The target is an X8 domain-containing protein from Caryophyllales.

Target sequence: MPSTFSPLLPFLTLILLAHFSGGVSCSDWCVASNEAPDSVIQKALDWVCLYGSACNRIKVGLPCYEAGSLRAVATVAFNQYWQQVKQGGTHCDLFGAATLVHTDPSRENCTIPCV

Starting nanobody, numbered sequentially along the chain: EVQLVESGGGLVQPGGSLTLSCAASGSTLSGYAAAWYRQAPGKKRELVAGILSDGYTNYADSVKGRFTISRDNAKNSVYLQMNSLRAEDTAVYYCAVKLSAGSFDLHWGQGTLVTVSS

Predicted structure:
């Protein structure tokens, strides 16, 4: 008597998996630590700026650049780097220069993305 | 302004070795990070190896164990030792440095061609 829709359930599961692959939520950002000294922040910044596009957004004249604010520009670069590498298991640490935050650290005219 | 000149490229057989050199002039490298990039035909330029001012190094996964970056501050130079070369290592290799905390741009050399072919 109980008839199941078994052929539809496997098909619906495949459809849901395909839709799910495009809808990953994100709630963590990798930012400059308030506990780290400027020398550690600068070392980590030098490190991440060797990687691809990590520092493209903090060049002089761009909205995320902020003269005299090492930690503000480092946060942009650290997060740009970490969001690209986090799926490989890389921890947000950067020689002790960085820490995770769970609140969007974006500034006016400077979006700091979670991806 | 710094000028970077790469040398040491050439044609080599698979399994062979080359040493690339990057000589700097116009500024000292001793306080700054340096790197080697490469660009294969039809591909984006990619980081191969980096070295920080304190000697800390990192490598692309594809070259770990085969390539070694080093620096010689007395000669104002950065080196890339390439061993166990493969056809997929064929590319133009670029030296790059980051010289200023207030500018986050990389300074680039003009490149040296490495061809790995039998």
């Amino acid at each position: 008597m109980p008839s199941t829709f078994s052929p539809l359930l496997p098909f619906l599961t495949l459809i849901l998996l395909a839709h799910f692959s495009g809808g990953v939520s994100c709630s963590d950002w990798c930012v400059a630590s308030n506990e780290a000294p400027d020398s550690v922040i600068q070392k980590a910044l030098d490190w991440v700026c060797l990687y691809g596009s990590a520092c493209n957004r903090i060049k002089v004249g761009l909205p995320c650049y902020e003269a005299g604010s090492l930690r503000a520009v480092a946060t942009v670069a650290f997060n740009q780097y970490w969001q690209q590498v986090k799926q490989g298991g890389t921890h947000c640490d950067l020689f002790g220069a960085a820490t995770l935050v769970h609140t969007d650290p974006s500034r006016e005219n400077c979006t700091i993305p979670c991806v | 302004e710094v000028q970077l000149v790469e040398s040491g490229g050439g044609l080599v057989q698979p399994g062979g070795s080359l040493t690339l050199s990057c000589a700097a002039s116009g500024s000292t490298l001793s306080g700054y990070a340096a790197a080697w990039y490469r660009q294969a035909p039809g591909k984006k330029r990619e980081l191969v190896a980096g070295i920080l001012s304190d000697g800390y190094t990192n490598y692309a996964d594809s070259v770990k164990g085969r390539f070694t970056i080093s620096r010689d501050n007395a000669k104002n130079s950065v080196y890339l030792q390439m061993n166990s070369l493969r056809a997929e290592d064929t590319a133009v290799y670029y030296c790059a440095v980051k010289l200023s905390a207030g500018s986050f741009d990389l300074h680039w050399g003009q490149g040296t061609l490495v061809t790995v072919s039998s």

Every structure and outcome described here is a computed prediction, not a measurement.

## Trial 1: Position 56

Q: The binder's Tyr56, in CDR2, rests against target Trp47 and Phe95. Would threonine in its place help or hurt?

A: Neither, really: predicted binding is about the same, and the starting design remains the parent sequence. Threonine keeps only the Phe95 contact, so the ring seems dispensable.

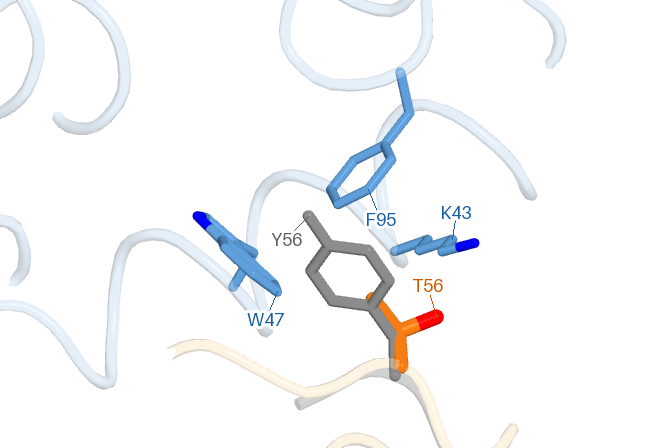
Threonine (orange) in place of Tyr56 (gray), with target Lys43, Trp47 and Phe95 in blue. In every panel, a dashed line is a polar contact in that particular model; a bond that most other predictions lack is treated as absent in the text.

## Trial 2: Position 52

Q: Leu52 in CDR2 lies against target Lys43, Asp46 and Trp47. Is binding better with phenylalanine in its place?

A: No, it is predicted to be worse, so leucine stays. No reliable bound arrangement emerges; the rigid ring may fit this spot poorly.

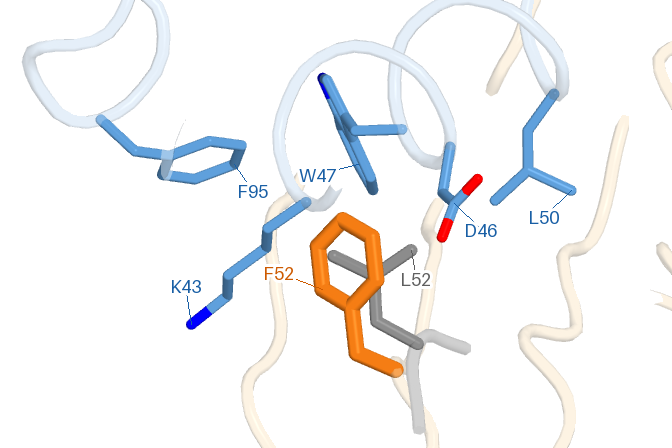
Phenylalanine in place of Leu52, with target Lys43, Asp46 and Trp47.

## Trial 3: Positions 33 and 105

Q: Ala33 in CDR1 touches target Leu50, and Asp105 in CDR3 forms a salt bridge with target Lys59. Should I prioritize asparagine in place of Ala33 together with glutamine in place of Asp105?

A: No, predicted binding falls, and both are dropped. The modelled complex is too uncertain to interpret, and neither mutation can be blamed individually.

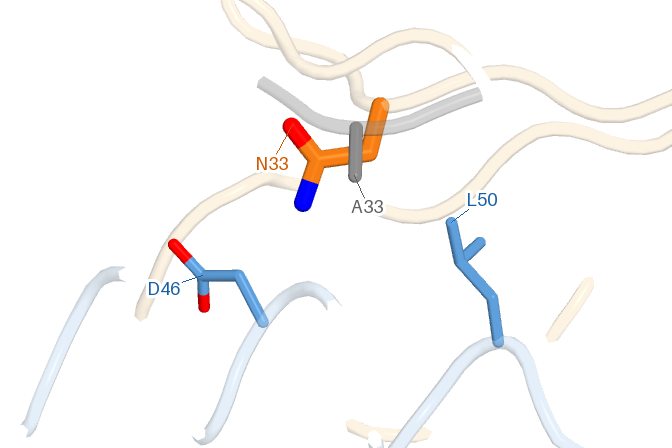
Asparagine in place of Ala33, with target Asp46 and Leu50.

## Trial 4: Positions 58 and 101

Q: Asn58 in CDR2 touches target Trp47 and hydrogen-bonds to target Tyr51, while Ala101 in CDR3 grazes target Gln42. Would aspartate in place of Asn58 plus serine in place of Ala101 help or hurt?

A: They are predicted to help, and both enter the parent sequence. Asp58 keeps the Trp47 contact but loses the hydrogen bond, and Ser101 still only grazes Gln42. Framework Tyr37 gains a hydrogen bond to the backbone of target Gly52, which may contribute. This trial cannot separate the two mutations.

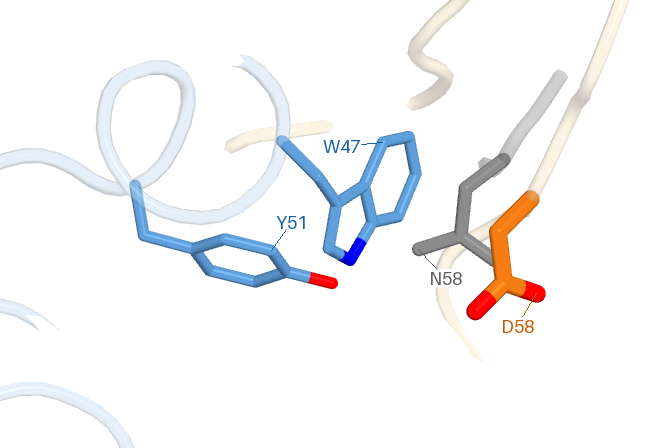
Aspartate in place of Asn58, with target Trp47 and Tyr51.

## Trial 5: Position 57

Q: Thr57 in CDR2 has no lasting contact with the target. Is binding better with alanine in its place?

A: Better, yes, in the prediction, and alanine is kept. It makes no lasting contact either, but binder Leu52 now reaches target Phe95, perhaps because the loop settles differently.

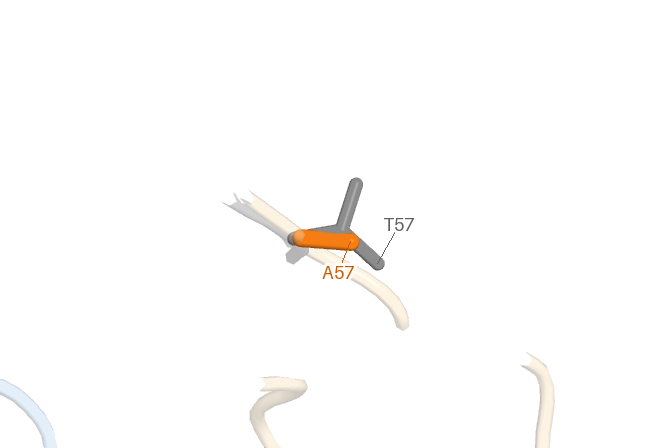
Alanine in place of Thr57, with no target residue close enough to show.

## Trial 6: Position 101

Q: The binder's Ser101 only brushes target Gln42. Should I prioritize restoring alanine in its place?

A: No, expected binding falls, so serine stays. Alanine brushes Gln42 too, leaving the difference unexplained by contacts. Still, this single reversal shows that serine contributes to the parent sequence.

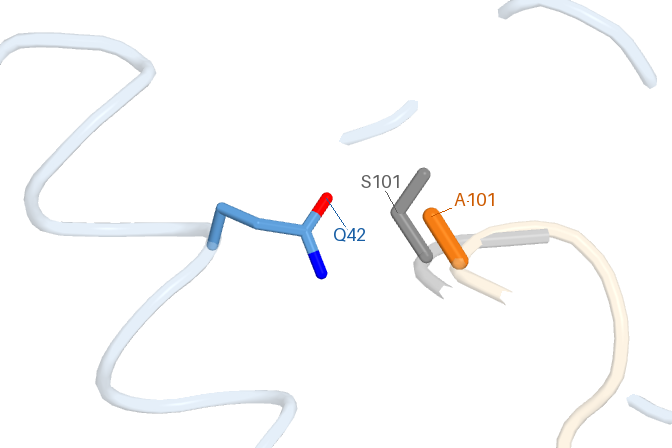
Alanine in place of Ser101, with target Gln42.

## Trial 7: Position 104

Q: Phe104 in CDR3 nestles against target Leu45, Cys49 and Ile58. Would tryptophan in its place help or hurt?

A: It hurts predicted binding and is set aside. Tryptophan keeps those contacts and adds target Cys55 and Lys59. Touching more need not mean fitting better: this hydrophobic patch seems to prefer phenylalanine's shape.

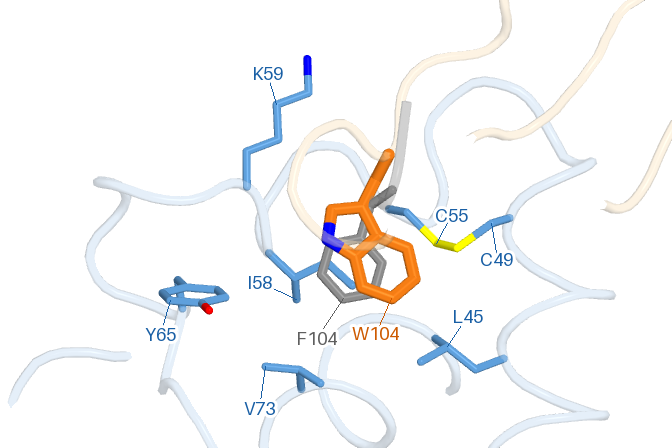
Tryptophan in place of Phe104, with target Leu45, Cys49, Cys55, Ile58 and Lys59.

## Trial 8: Position 50

Q: Gly50 in CDR2 lightly touches target Trp47 and Leu50. Is binding better with valine in its place?

A: No, it is predicted to be far worse, and glycine stays. Valine presses against target Leu50, while binder Asp58 loses its contact with target Trp47. A branched side chain where there was none may wedge the surfaces apart.

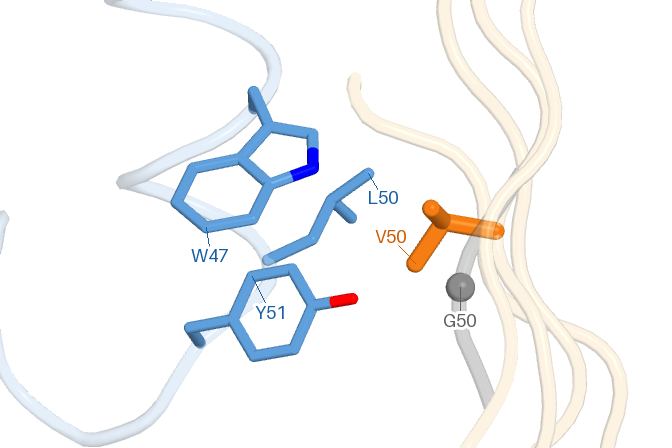
Valine in place of Gly50, with target Trp47, Leu50 and Tyr51.

## Trial 9: Positions 101 and 105

Q: In CDR3, Ser101 grazes target Gln42 and Asp105 pairs with target Lys59. Should I prioritize alanine in place of Ser101 with arginine in place of Asp105?

A: No, predicted binding falls steeply, and neither is kept. Ala101 has no stable contact, and Arg105 puts a positive charge beside the positive Lys59. Binder Tyr56 gains target Lys43, but binder Leu52 and Lys98 lose their packing against target Phe95 and Asp46, respectively. Since alanine alone costs less, charge repulsion probably adds to the damage.

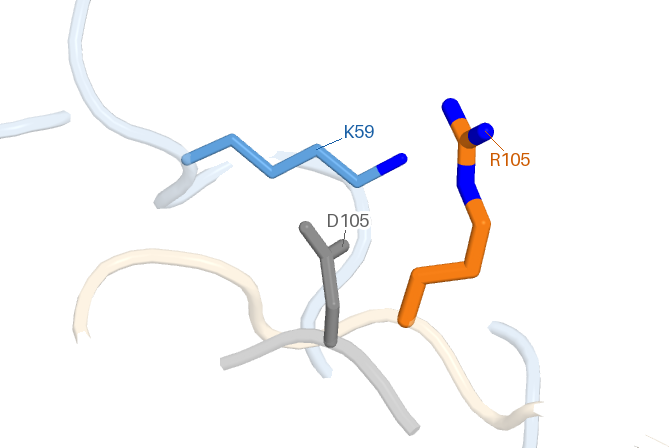
Arginine in place of Asp105, with target Lys59.

## Trial 10: Position 33

Q: The binder's small Ala33 sits against target Leu50. Would tryptophan in its place help or hurt?

A: Hurt, by the prediction, so alanine remains. Tryptophan touches target Leu50 and Asp46 and hydrogen-bonds to the latter's backbone. Binder Leu47 and Asp58 also gain contacts, but binder Leu52, Lys98 and Asp105 lose packing against target Phe95, Asp46 and Lys59, respectively. The bulky ring appears to unsettle the wider interface.

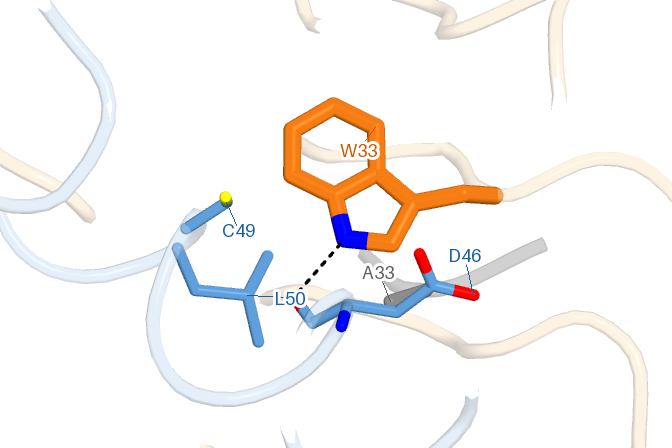
Tryptophan in place of Ala33, with target Asp46, Cys49 and Leu50.

## Trial 11: Position 52

Q: The binder's Leu52 now touches target Lys43, Asp46, Trp47 and Phe95. Is binding better with valine in its place?

A: No, modelled binding is worse, and leucine stays. Valine loses Asp46 and Phe95, although binder Ala33 picks up the former. With phenylalanine also faring worse, leucine's reach and shape seem well matched here.

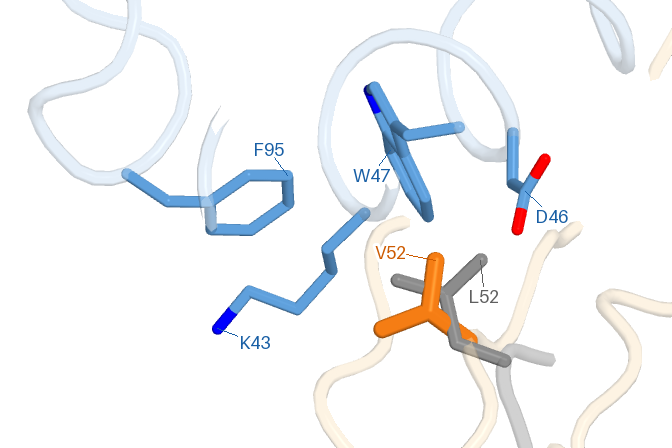
Valine in place of Leu52, with target Lys43, Asp46, Trp47 and Phe95.

## Trial 12: Position 34

Q: Ala34 in CDR1 scarcely reaches target Leu50. Should I prioritize methionine in its place?

A: No, computed binding falls, and the mutation is dropped. Methionine's contact is just as faint, while binder Leu52 and Lys98 lose packing against target Phe95 and Asp46, respectively. The longer side chain may shift its neighbours within the binder.

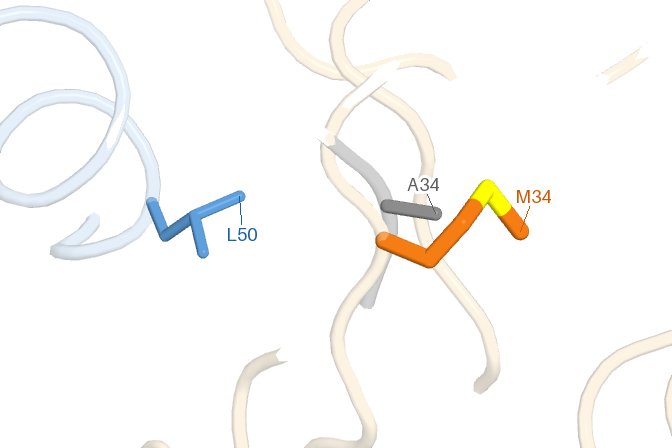
Methionine in place of Ala34, with target Leu50.

## Trial 13: Position 105

Q: The binder's Asp105 lies against target Lys59 in a salt bridge. Would asparagine in its place help or hurt?

A: Neither, really: predicted binding is about level, and the parent sequence keeps aspartate. Asparagine still touches Lys59 and hydrogen-bonds to it, though binder Phe104 loses target Cys49. A neutral hydrogen bond can apparently stand in for the charge pair.

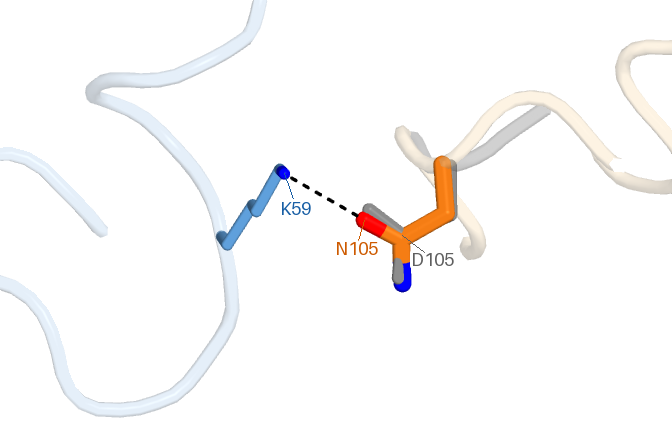
Asparagine in place of Asp105, with target Lys59.

## Trial 14: Position 104

Q: The binder's Phe104 meets target Leu45, Cys49 and Ile58. Is binding better with leucine in its place?

A: No, it is predicted to be much worse, so phenylalanine stays. Leucine keeps Ile58 but trades Leu45 and Cys49 for target Cys55 and Lys59, and binder Asp105 loses its packing against that lysine. Hydrophobicity alone seems insufficient without the flat ring's reach.

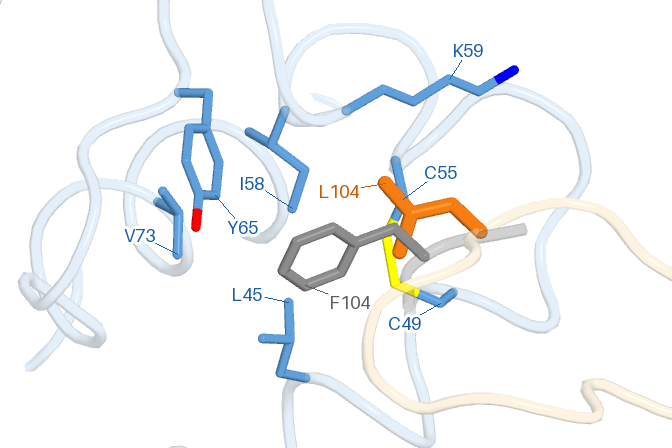
Leucine in place of Phe104, with target Leu45, Cys49, Cys55, Ile58 and Lys59.

## Trial 15: Position 53

Q: Ser53 in CDR2 makes no consistent contact with the target. Should I prioritize lysine in its place?

A: Yes, predicted binding rises, and lysine joins the parent sequence. It finds no consistent partner either, though binder Phe104 now touches target Lys59. The benefit may be indirect.

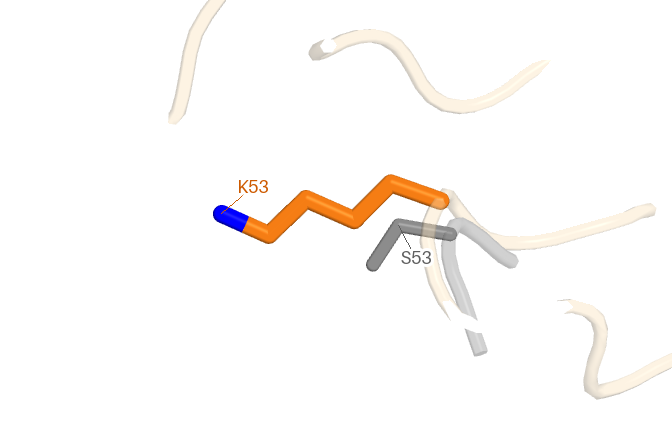
Lysine in place of Ser53, with no target residue near enough to draw.

## Trial 16: Position 32

Q: Tyr32 in CDR1 has no stable partner on the target. Would alanine in its place help or hurt?

A: It helps predicted binding and is carried forward. Alanine has no stable partner either, so the contacts do not explain the gain.

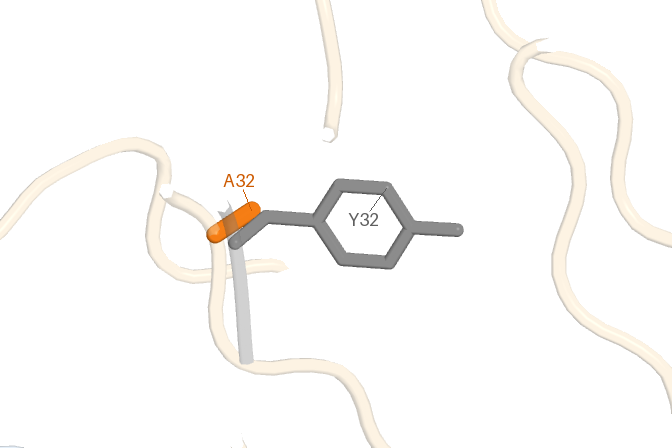
Alanine in place of Tyr32, with no target residue close enough to appear.

## What the target wants

The best design comes from trial 16, and its predicted binding is far better than the starting nanobody's. It carries alanine in place of both Tyr32 and Thr57, lysine in place of Ser53, aspartate in place of Asn58 and serine in place of Ala101.

Final sequence: EVQLVESGGGLVQPGGSLTLSCAASGSTLSGAAAAWYRQAPGKKRELVAGILKDGYADYADSVKGRFTISRDNAKNSVYLQMNSLRAEDTAVYYCAVKLSSGSFDLHWGQGTLVTVSS

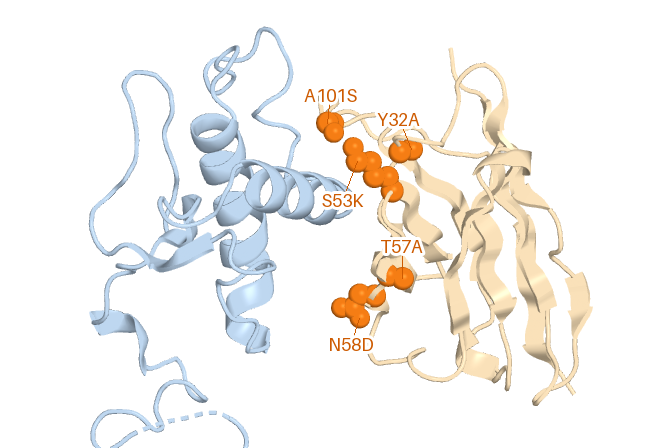
The final complex, with the target pale blue, the binder pale orange and side chains that differ from the start as orange spheres.

The predictions favor closely fitted hydrophobic side chains: phenylalanine at binder position 104, against target Leu45, Ile58 and Lys59, and leucine at 52, against target Lys43, Asp46 and Trp47. Around target Leu50, they favor keeping the binder small, with Ala33, Ala34 and Gly50.

Among polar contacts, they favor aspartate or asparagine at binder position 105 for target Lys59, and serine at 101, whose backbone hydrogen-bonds to target Gln42 in the final model. That confidently predicted interface also has salt bridges from binder Asp54 to target Lys43 and from binder Lys98 to target Asp46, plus hydrogen bonds from framework Tyr37 to the target backbone, though no trial tests these positions.

Away from direct contact, the predictions favor binder Ala32, Lys53 and Ala57. They argue against adding bulk near target Leu50, resizing binder Leu52 or Phe104, and pointing a positive charge at target Lys59.